# Mutational analysis of a nanobody designed against a Victivallis tail assembly chaperone

An aspartate stands out as the charged residue along the strands of the binding site on this target, a tail assembly chaperone from Victivallis (the sequence may represent one domain). A glycine loop links the strands, and a partly hydrophobic helix completes the site. All structures and binding outcomes here come from computation, not from experiment.

Target sequence: MAEKNIILSIGGTDFNFAVDTASYNKYVNEIKPDDKVSPSIRFARRSLTDEKQRAALDDLCDQGLAVDVAGALVEAFRPAVEIEVKNLPSGSKH

Starting nanobody (VHH) sequence: QVQLVETGGGLVQTGGSLRLSCKASGRTSTLYGAGWFRQAPGKERDFVAKIRWSDGHKTYADSVKGRFTISRDNASNMVYLLMNNLKPEDTAVYYCAAHSSLITIVGISSNYNYWGQGTQVTVSS

Predicted structure:
């Protein structure tokens, strides 16, 4: 079971997380259209590796950022694959 | 509205040292951190190091720990990467990068808002 160490900079403060496949799968299976916040809080909290940061993380969740934090952890654990469509107009830079 | 300009790249022998510099200008007060990524031909941009803007806390990729040192001069808005004990596998284009987004994944290049032009580092045998 692979574990990935993830650092998120949130408002300029670095938070340390660790995510493995089982924890990621549990989050994906728990999230639903009408139940996103509670699973996101649980995922972010169980992923935090520095216990001194728990109060700060809880404050972020109270500010309504739990889904955003969980989303960043998902992205860091499973980076998006860029798929280029043949003949797609190239109007965007980068 | 932040501009980053790298200098200091070049050709160096294995075991040698090089210091990269990055000048940050513009609305630098909006930055949460700055650092370095590198890209070898045919590879993705890899995280090298980051320094937190507020207090100078440093984060390094495992592959460079103990050999590279990131630092910042607050007065000049310069970010430095001192590279010691260089190896051929350190050969890459090195990019200065900075972030101002509320949430940034420290090790992932797509999460950084500002980029320099890159400077080539070549480490020969």
């Amino acid at each position: 079971m692979a574990e990935k160490n993830i650092i998120l900079s949130i408002g300029g403060t670095d938070f340390n997380f660790a995510v493995d496949t089982a924890s990621y799968n549990k989050y994906v299976n728990e999230i639903k259209p009408d139940d996103k916040v509670s699973p996101s809080i649980r995922f972010a909290r169980r992923s935090l590796t520095d216990e001194k940061q728990r109060a700060a993380l809880d404050d972020l969740c109270d500010q309504g950022l739990a889904v955003d934090v969980a989303g960043a952890l998902v992205e860091a654990f499973r980076p998006a694959v860029e798929i280029e469509v043949k003949n797609l107009p190239s109007g965007s830079k980068h | 509205q932040v501009q980053l300009v790298e200098t200091g790249g070049g050709l160096v022998q294995t075991g040698g040292s090089l210091r990269l510099s990055c000048k940050a200008s513009g609305r630098t007060s909006t930055l949460y951190g700055a650092g370095w990524f590198r890209q070898a031909p045919g590879k993705e941009r890899d995280f090298v190091a980051k320094i937190r803007w507020s207090d100078g806390h440093k984060t390094y990729a495992d592959s460079v720990k103990g050999r590279f040192t990131i630092s910042r001069d607050n007065a000049s808005n310069m970010v430095y990467l001192l590279m010691n004990n260089l190896k051929p596998e350190d050969t890459a284009v090195y990019y200065c990068a900075a972030h101002s987004s509320l949430i940034t994944i420290v090790g992932i290049s797509s999460n950084y808002n500002y980029w320099g032009q890159g400077t080539q580092v070549t480490v020969s045998s």

Residues are numbered sequentially along each chain, not by an antibody scheme. In the starting model, the binder's CDR3 pairs its backbone with target Ile7, Ser9 and Gly11 and lays side chains against the helix. CDR1 meets the glycine loop, and CDR2 faces the aspartate, Asp14. Each trial modifies the current lead, initially the starting design, and is compared with it.

## Trial 1: R52F and T59S

Both mutations lie in CDR2, where Arg52 rests against target Asp14 in a salt bridge and Thr59 grazes target Ile7 and Asp14. The predicted outcome for engagement of the target is a large loss. The variant cannot be placed reliably. A phenyl ring may fit poorly beside the carboxylate, but the effects of the two mutations cannot be separated.

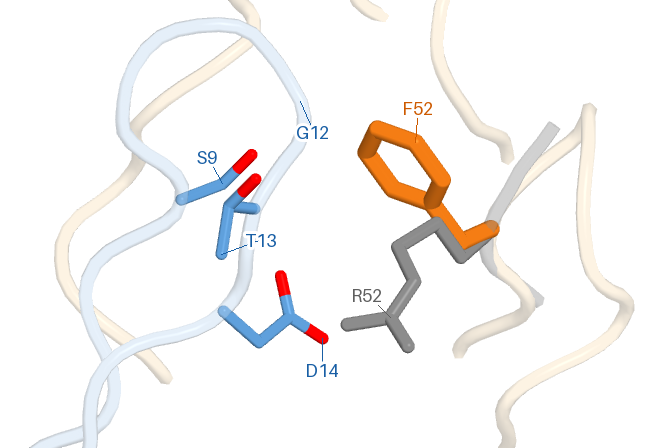
R52F laid onto the earlier design's pose, with the old side chain in gray, the new one in orange and target Ser9, Gly12, Thr13 and Asp14 in blue. Here and below, any dashes link polar atoms that lie close in one sampled model; a bond that most other predictions lack is treated as absent in the text.

## Trial 2: I103N

Binder Ile103, in CDR3, sits against target Ile10, Asp68 and Val69. With I103N, the predicted affinity falls sharply. No dependable binding mode emerges, probably because a polar amide is costly to bury where strand meets helix.

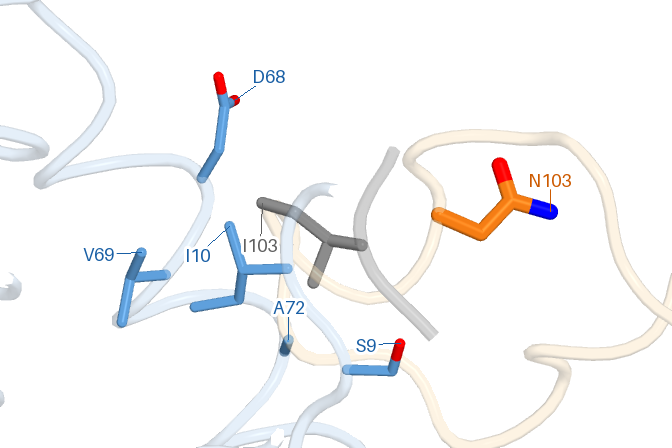
I103N overlaid on the earlier design's pose, near target Ile10, Asp68 and Val69.

## Trial 3: I105V

I105V shortens a CDR3 side chain that contacts target Leu8, Ala72, Glu75 and Ala76. On this prediction, it would make binding much weaker. The binder's placement becomes uncertain. Valine retains the hydrophobicity and branching of isoleucine, which suggests that spanning strand and helix also requires length.

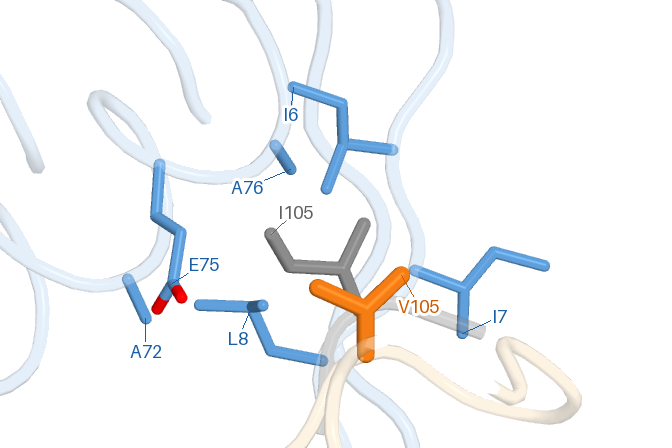
I105V with target Leu8, Ala72, Glu75 and Ala76.

## Trial 4: V106Y

Binder Val106, in CDR3, leans on target Ile7 and shares a backbone hydrogen bond with it. The computed outcome of V106Y is a large loss of engagement. No convincing complex forms in the model. Tyrosine can make the same backbone bond, so its bulk is the likelier problem.

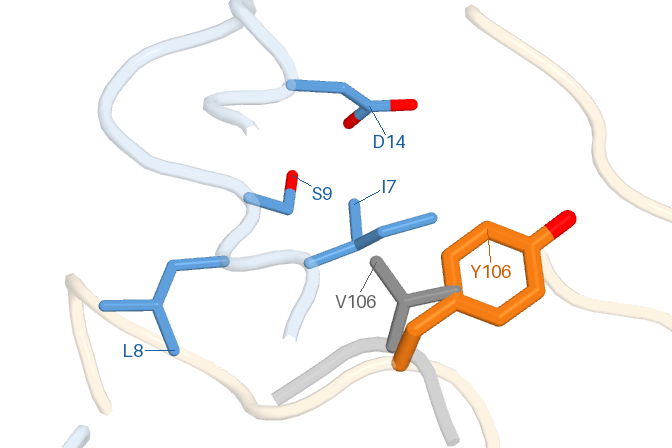
V106Y with target Ile7, Leu8, Ser9 and Asp14.

## Trial 5: Y32H and R52Y

These mutations replace CDR1 Tyr32, which covers target Gly11 and Gly12, and CDR2 Arg52, which pairs with target Asp14. With both, the modelled affinity falls steeply. The resulting pose is too uncertain to interpret. Histidine may cover the glycines less well, or a ring at position 52 may crowd the aspartate.

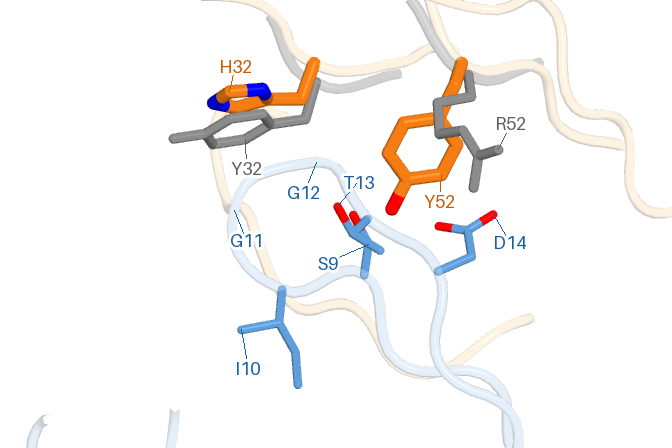
R52Y and Y32H overlaid on the earlier design's pose, near target Gly11, Gly12 and Asp14.

## Trial 6: S109A

S109A removes a hydroxyl from a CDR3 residue that has no persistent contact with the target. On this prediction, it would make binding stronger, and the variant becomes the current lead. Ala109 has no regular target partner either, so the contacts do not explain the gain.

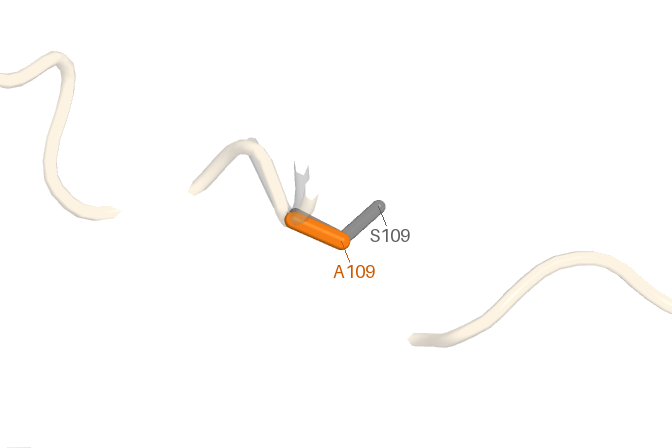
S109A, with no target residue near enough to draw.

## Trial 7: Y32V and I105P

Binder Tyr32 lies on the target's glycine loop, and binder Ile105 bridges target Leu8 and the helix. The predicted outcome of Y32V with I105P is a large loss of engagement. The model finds no trustworthy pose. Valine lacks a flat face for the glycines, while proline could bend the paired stretch of CDR3, and either might be responsible.

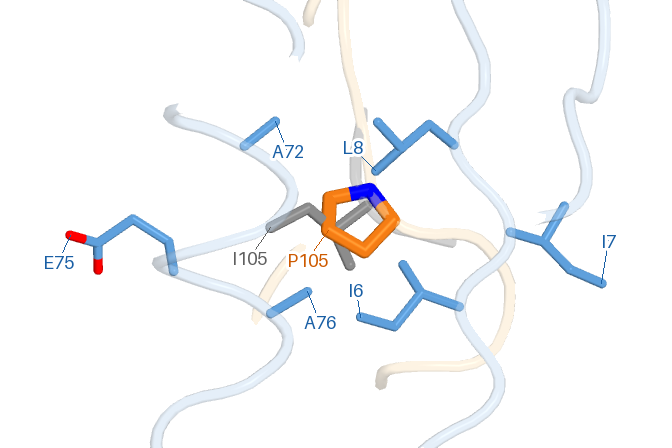
I105P with target Leu8, Ala72, Glu75 and Ala76.

## Trial 8: S29D and R52N

Ser29 in CDR1 has no lasting target contact, whereas Arg52 in CDR2 forms its salt bridge with target Asp14. With S29D and R52N, the predicted affinity rises greatly, and both join S109A in the current lead.

Asn52 hydrogen-bonds to Asp14 and to the backbone of target Gly12. Its CDR2 neighbours also engage: Ser54 bonds to the Gly12 backbone, His57 rests on Asp14, and Thr59 bonds to Asp14. A shorter polar residue plausibly lets the loop settle closer. Asp29 gains no consistent contact, so the structure points to R52N, although neither mutation is tested alone.

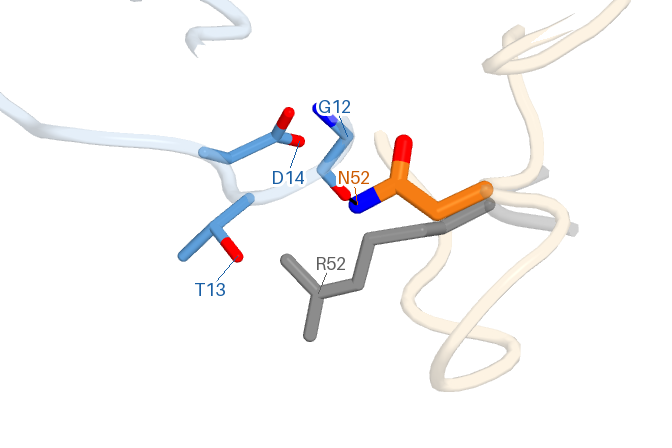
R52N with target Gly12, Thr13 and Asp14.

## Trial 9: G56D

G56D adds a carboxylate at a CDR2 position without a regular target partner. On this prediction, binding would be essentially no different, and the mutation is not kept. Asp56 makes no stable contact. Binder Asn52 loses its hydrogen bond to target Asp14, suggesting that this bond alone is not decisive.

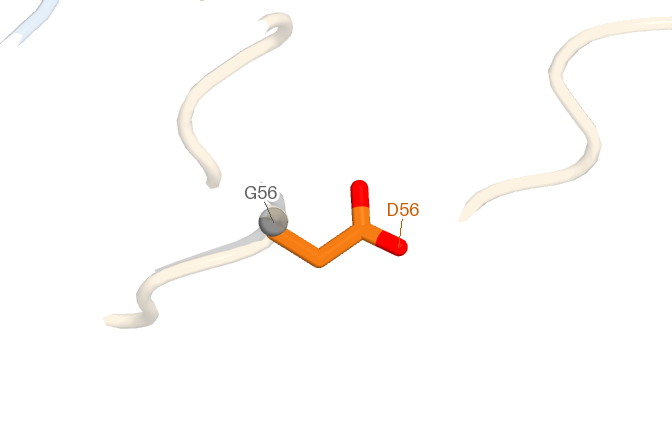
G56D, with no target residue close enough to show.

## Trial 10: I103P

I103P replaces the CDR3 isoleucine lodged against target Ile10, Asp68 and Val69. The modelled outcome for engagement is a large loss. The binder has no well-defined position on the target. Proline probably fills this space poorly, and it may also distort the neighbouring backbone pairing.

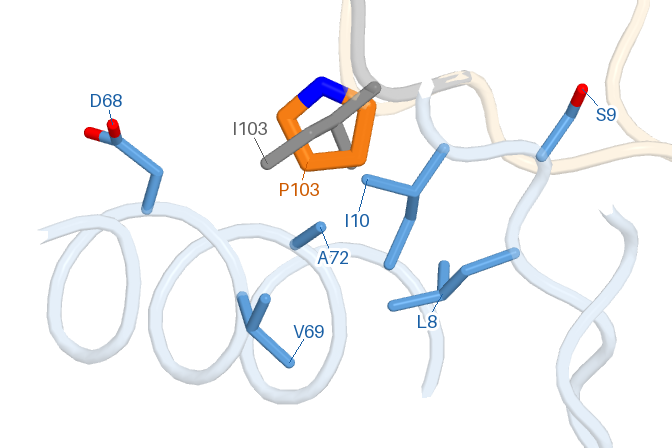
I103P with target Ile10, Asp68, Val69 and Ala72.

## Trial 11: T104N

Binder Thr104, in CDR3, pairs with target Ser9 backbone to backbone. With T104N, the computed affinity falls sharply.

The backbone bond survives, but CDR2 contacts shift. Binder Lys50 trades its salt bridge with target Asp14 for a hydrogen bond to Ser9, while binder His57 bonds to Asp14 and binder Asn52 presses on target Gly12. The loss may reflect the broken salt bridge or the removal of a β-branched residue that favors an extended backbone.

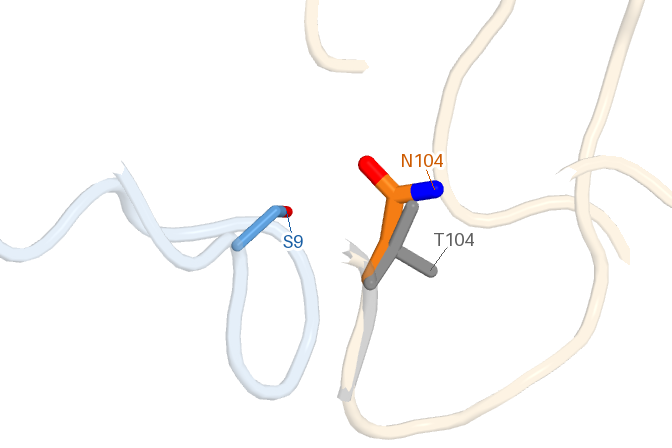
T104N with target Ser9.

## Trial 12: I108S

In the current lead, CDR3 Ile108 only brushes target Ala76. On this prediction, I108S would make binding much weaker. Ser108 holds no target contact, binder Ile105 loses touch with target Ala72, and binder Asn111 loses its hydrogen bond to target Glu75. The isoleucine may therefore brace CDR3 against the helix despite contacting little itself.

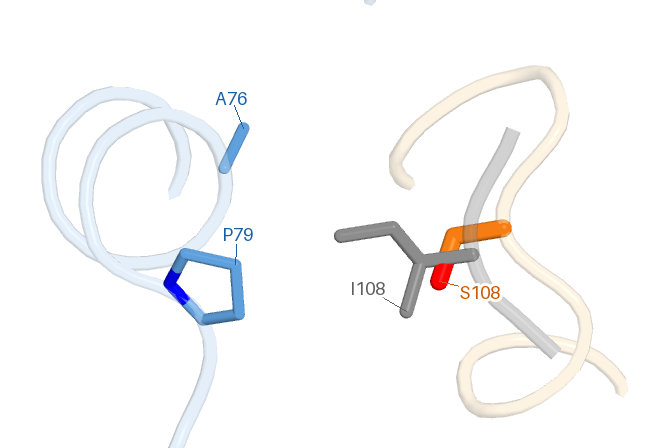
I108S with target Ala76 and Pro79.

## Trial 13: Y32F and N52Y

Binder Tyr32 covers target Gly11 and Gly12, and binder Asn52 hydrogen-bonds to Gly12 and Asp14. The predicted outcome of Y32F with N52Y is a large loss of engagement. No reliable pose is found. Every variant with an aromatic residue at position 52 fares badly, consistent with crowding, but each carries a second mutation. The value of the Tyr32 hydroxyl likewise remains unresolved.

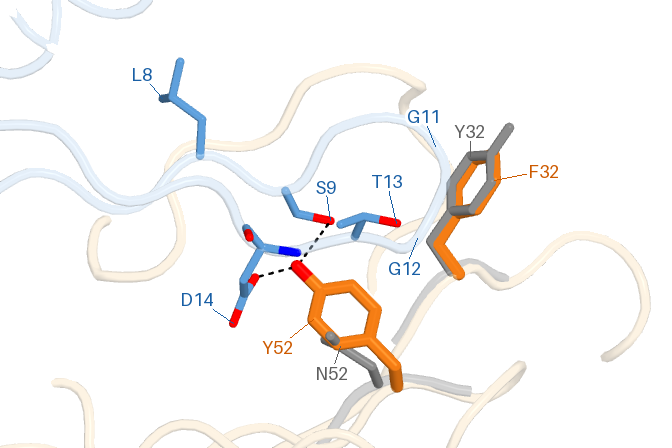
N52Y and Y32F with target Gly11, Gly12, Thr13 and Asp14.

## Trial 14: S110W

Binder Ser110, in CDR3, makes only glancing contact with target Glu75. With S110W, the expected affinity falls. Trp110 hydrogen-bonds to Glu75, but binder His57 no longer rests on target Asp14. Accommodating the large indole may cost more than the new bond returns.

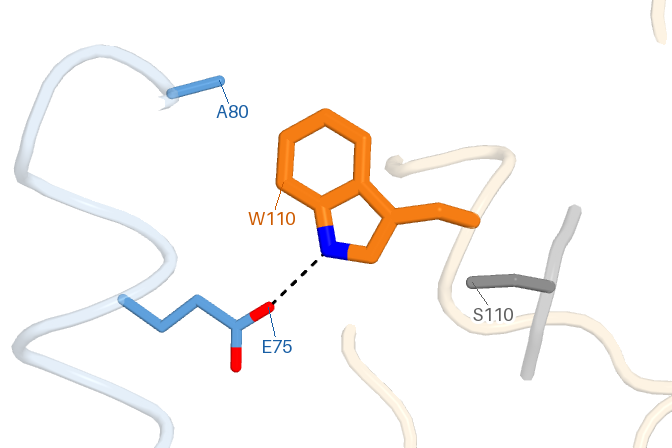
S110W with target Glu75 and Ala80.

## Trial 15: V106P

V106P replaces the CDR3 valine that lies against target Ile7 and bonds to its backbone. On this prediction, it would make binding far weaker.

Pro106 merely skims target Ile7 and Ser9, and the backbone bond is gone. Binder Lys50 leaves target Asp14 for Ser9. Binder Asn52 now rests on target Gly12 without bonding to it, and binder Ser54 bonds to Gly12 through its own backbone instead. Proline lacks an amide hydrogen, so it probably breaks the strand pairing, with effects that spread to CDR2.

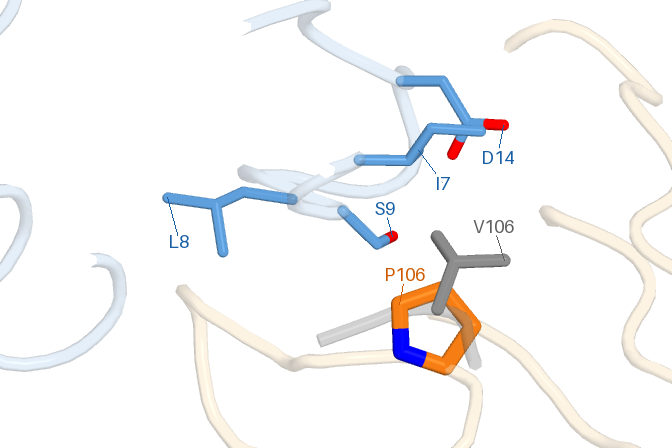
V106P with target Ile7, Leu8, Ser9 and Asp14.

## Trial 16: H99F

Binder His99, near the start of CDR3, is in marginal contact with target Ser9. The computed outcome of H99F for engagement is an improvement, and the mutation enters the current lead. Phe99 sits against Ser9, suggesting that a slightly larger, nonpolar ring better fills the space beside the strand.

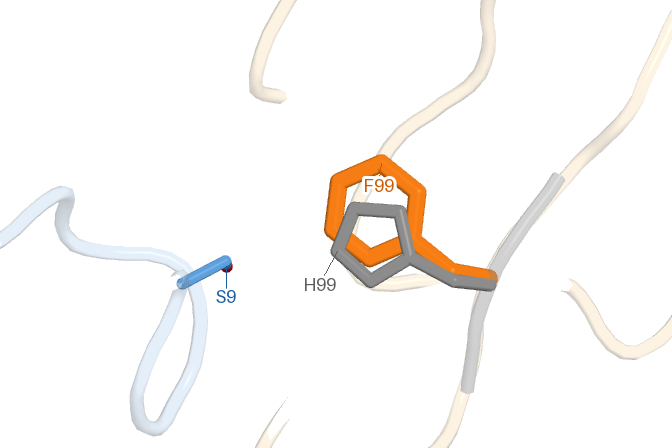
H99F with target Ser9.

## Trial 17: I103V and I105L

Binder Ile103 contacts target Ile10, Asp68 and Val69, and binder Ile105 contacts target Leu8, Ala72, Glu75 and Ala76. With I103V and I105L, the predicted affinity falls. Leu105 keeps the same partners, whereas Val103 only grazes target Leu8, Ser9, Ile10, Asp68 and Ala72. Looser packing at position 103 is the likelier cause, though a cost from leucine cannot be excluded.

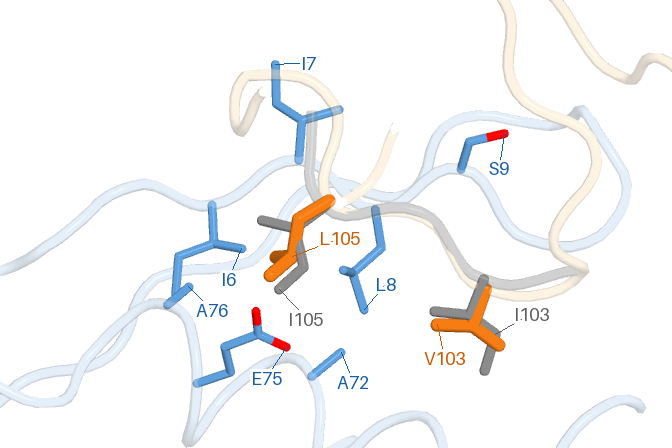
I105L and I103V with target Leu8, Ser9, Ala72, Glu75 and Ala76.

## Trial 18: T30S

T30S removes a methyl group from a CDR1 residue with no sustained target contact. On this prediction, binding would be about the same, and the current lead is retained. Ser30 also lacks a target partner, consistent with a position outside the interface.

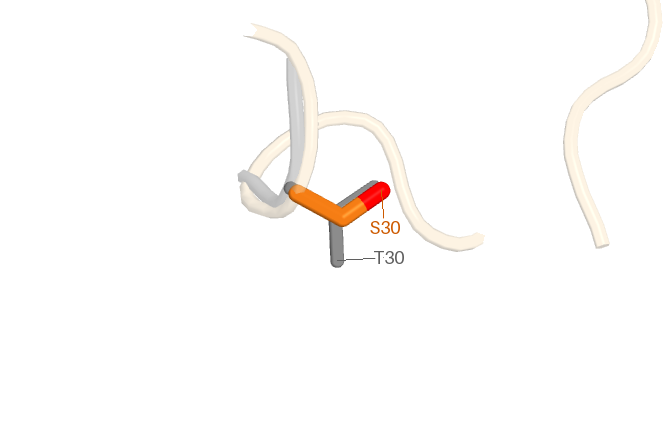
T30S, with no target residue within drawing range.

## Final design

The best design is that of trial 16, carrying S29D, R52N, H99F and S109A. Its predicted binding is far stronger than that of the starting design, and its interface is modelled with confidence.

Final sequence: QVQLVETGGGLVQTGGSLRLSCKASGRTDTLYGAGWFRQAPGKERDFVAKINWSDGHKTYADSVKGRFTISRDNASNMVYLLMNNLKPEDTAVYYCAAFSSLITIVGIASNYNYWGQGTQVTVSS

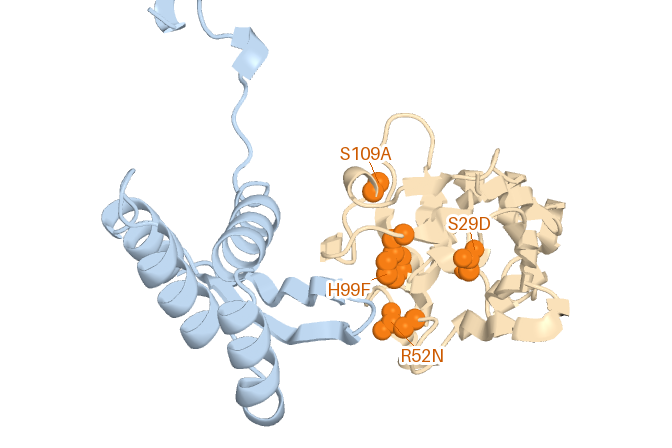
The whole final complex, with the target in pale blue, the binder in pale orange and the side chains that differ from the start as orange spheres.

## What this target wants from a binder

The predictions favor an extended CDR3 whose backbone at Leu102, Thr104 and Val106 pairs with target Gly11, Ser9 and Ile7, respectively. Compact β-branched residues suit positions 104 and 106. Positions 103 and 105 call for hydrophobic side chains long enough to span strand and helix, with isoleucine the best of those tried. Binder Leu102 and Asn111 meet the helix at Leu65 and Glu75, and binder Ile108 appears to support the loop. Phenylalanine is preferred at 99, against target Ser9, and alanine at 109, for reasons the contacts do not reveal.

Around target Asp14 and the glycine loop, the models favor a salt bridge from binder Lys50, hydrogen bonds from small polar residues at 52, 54 and 59, and the ring of binder Tyr32 over the glycines. The evidence for positions 32, 52 and 59 comes from paired mutations, and that for 50 and 54 from contacts alone.

The predictions disfavor proline in the paired stretch of CDR3, shorter or polar replacements for its isoleucines, asparagine at 104, and bulky aromatics at 106, 110 and probably 52.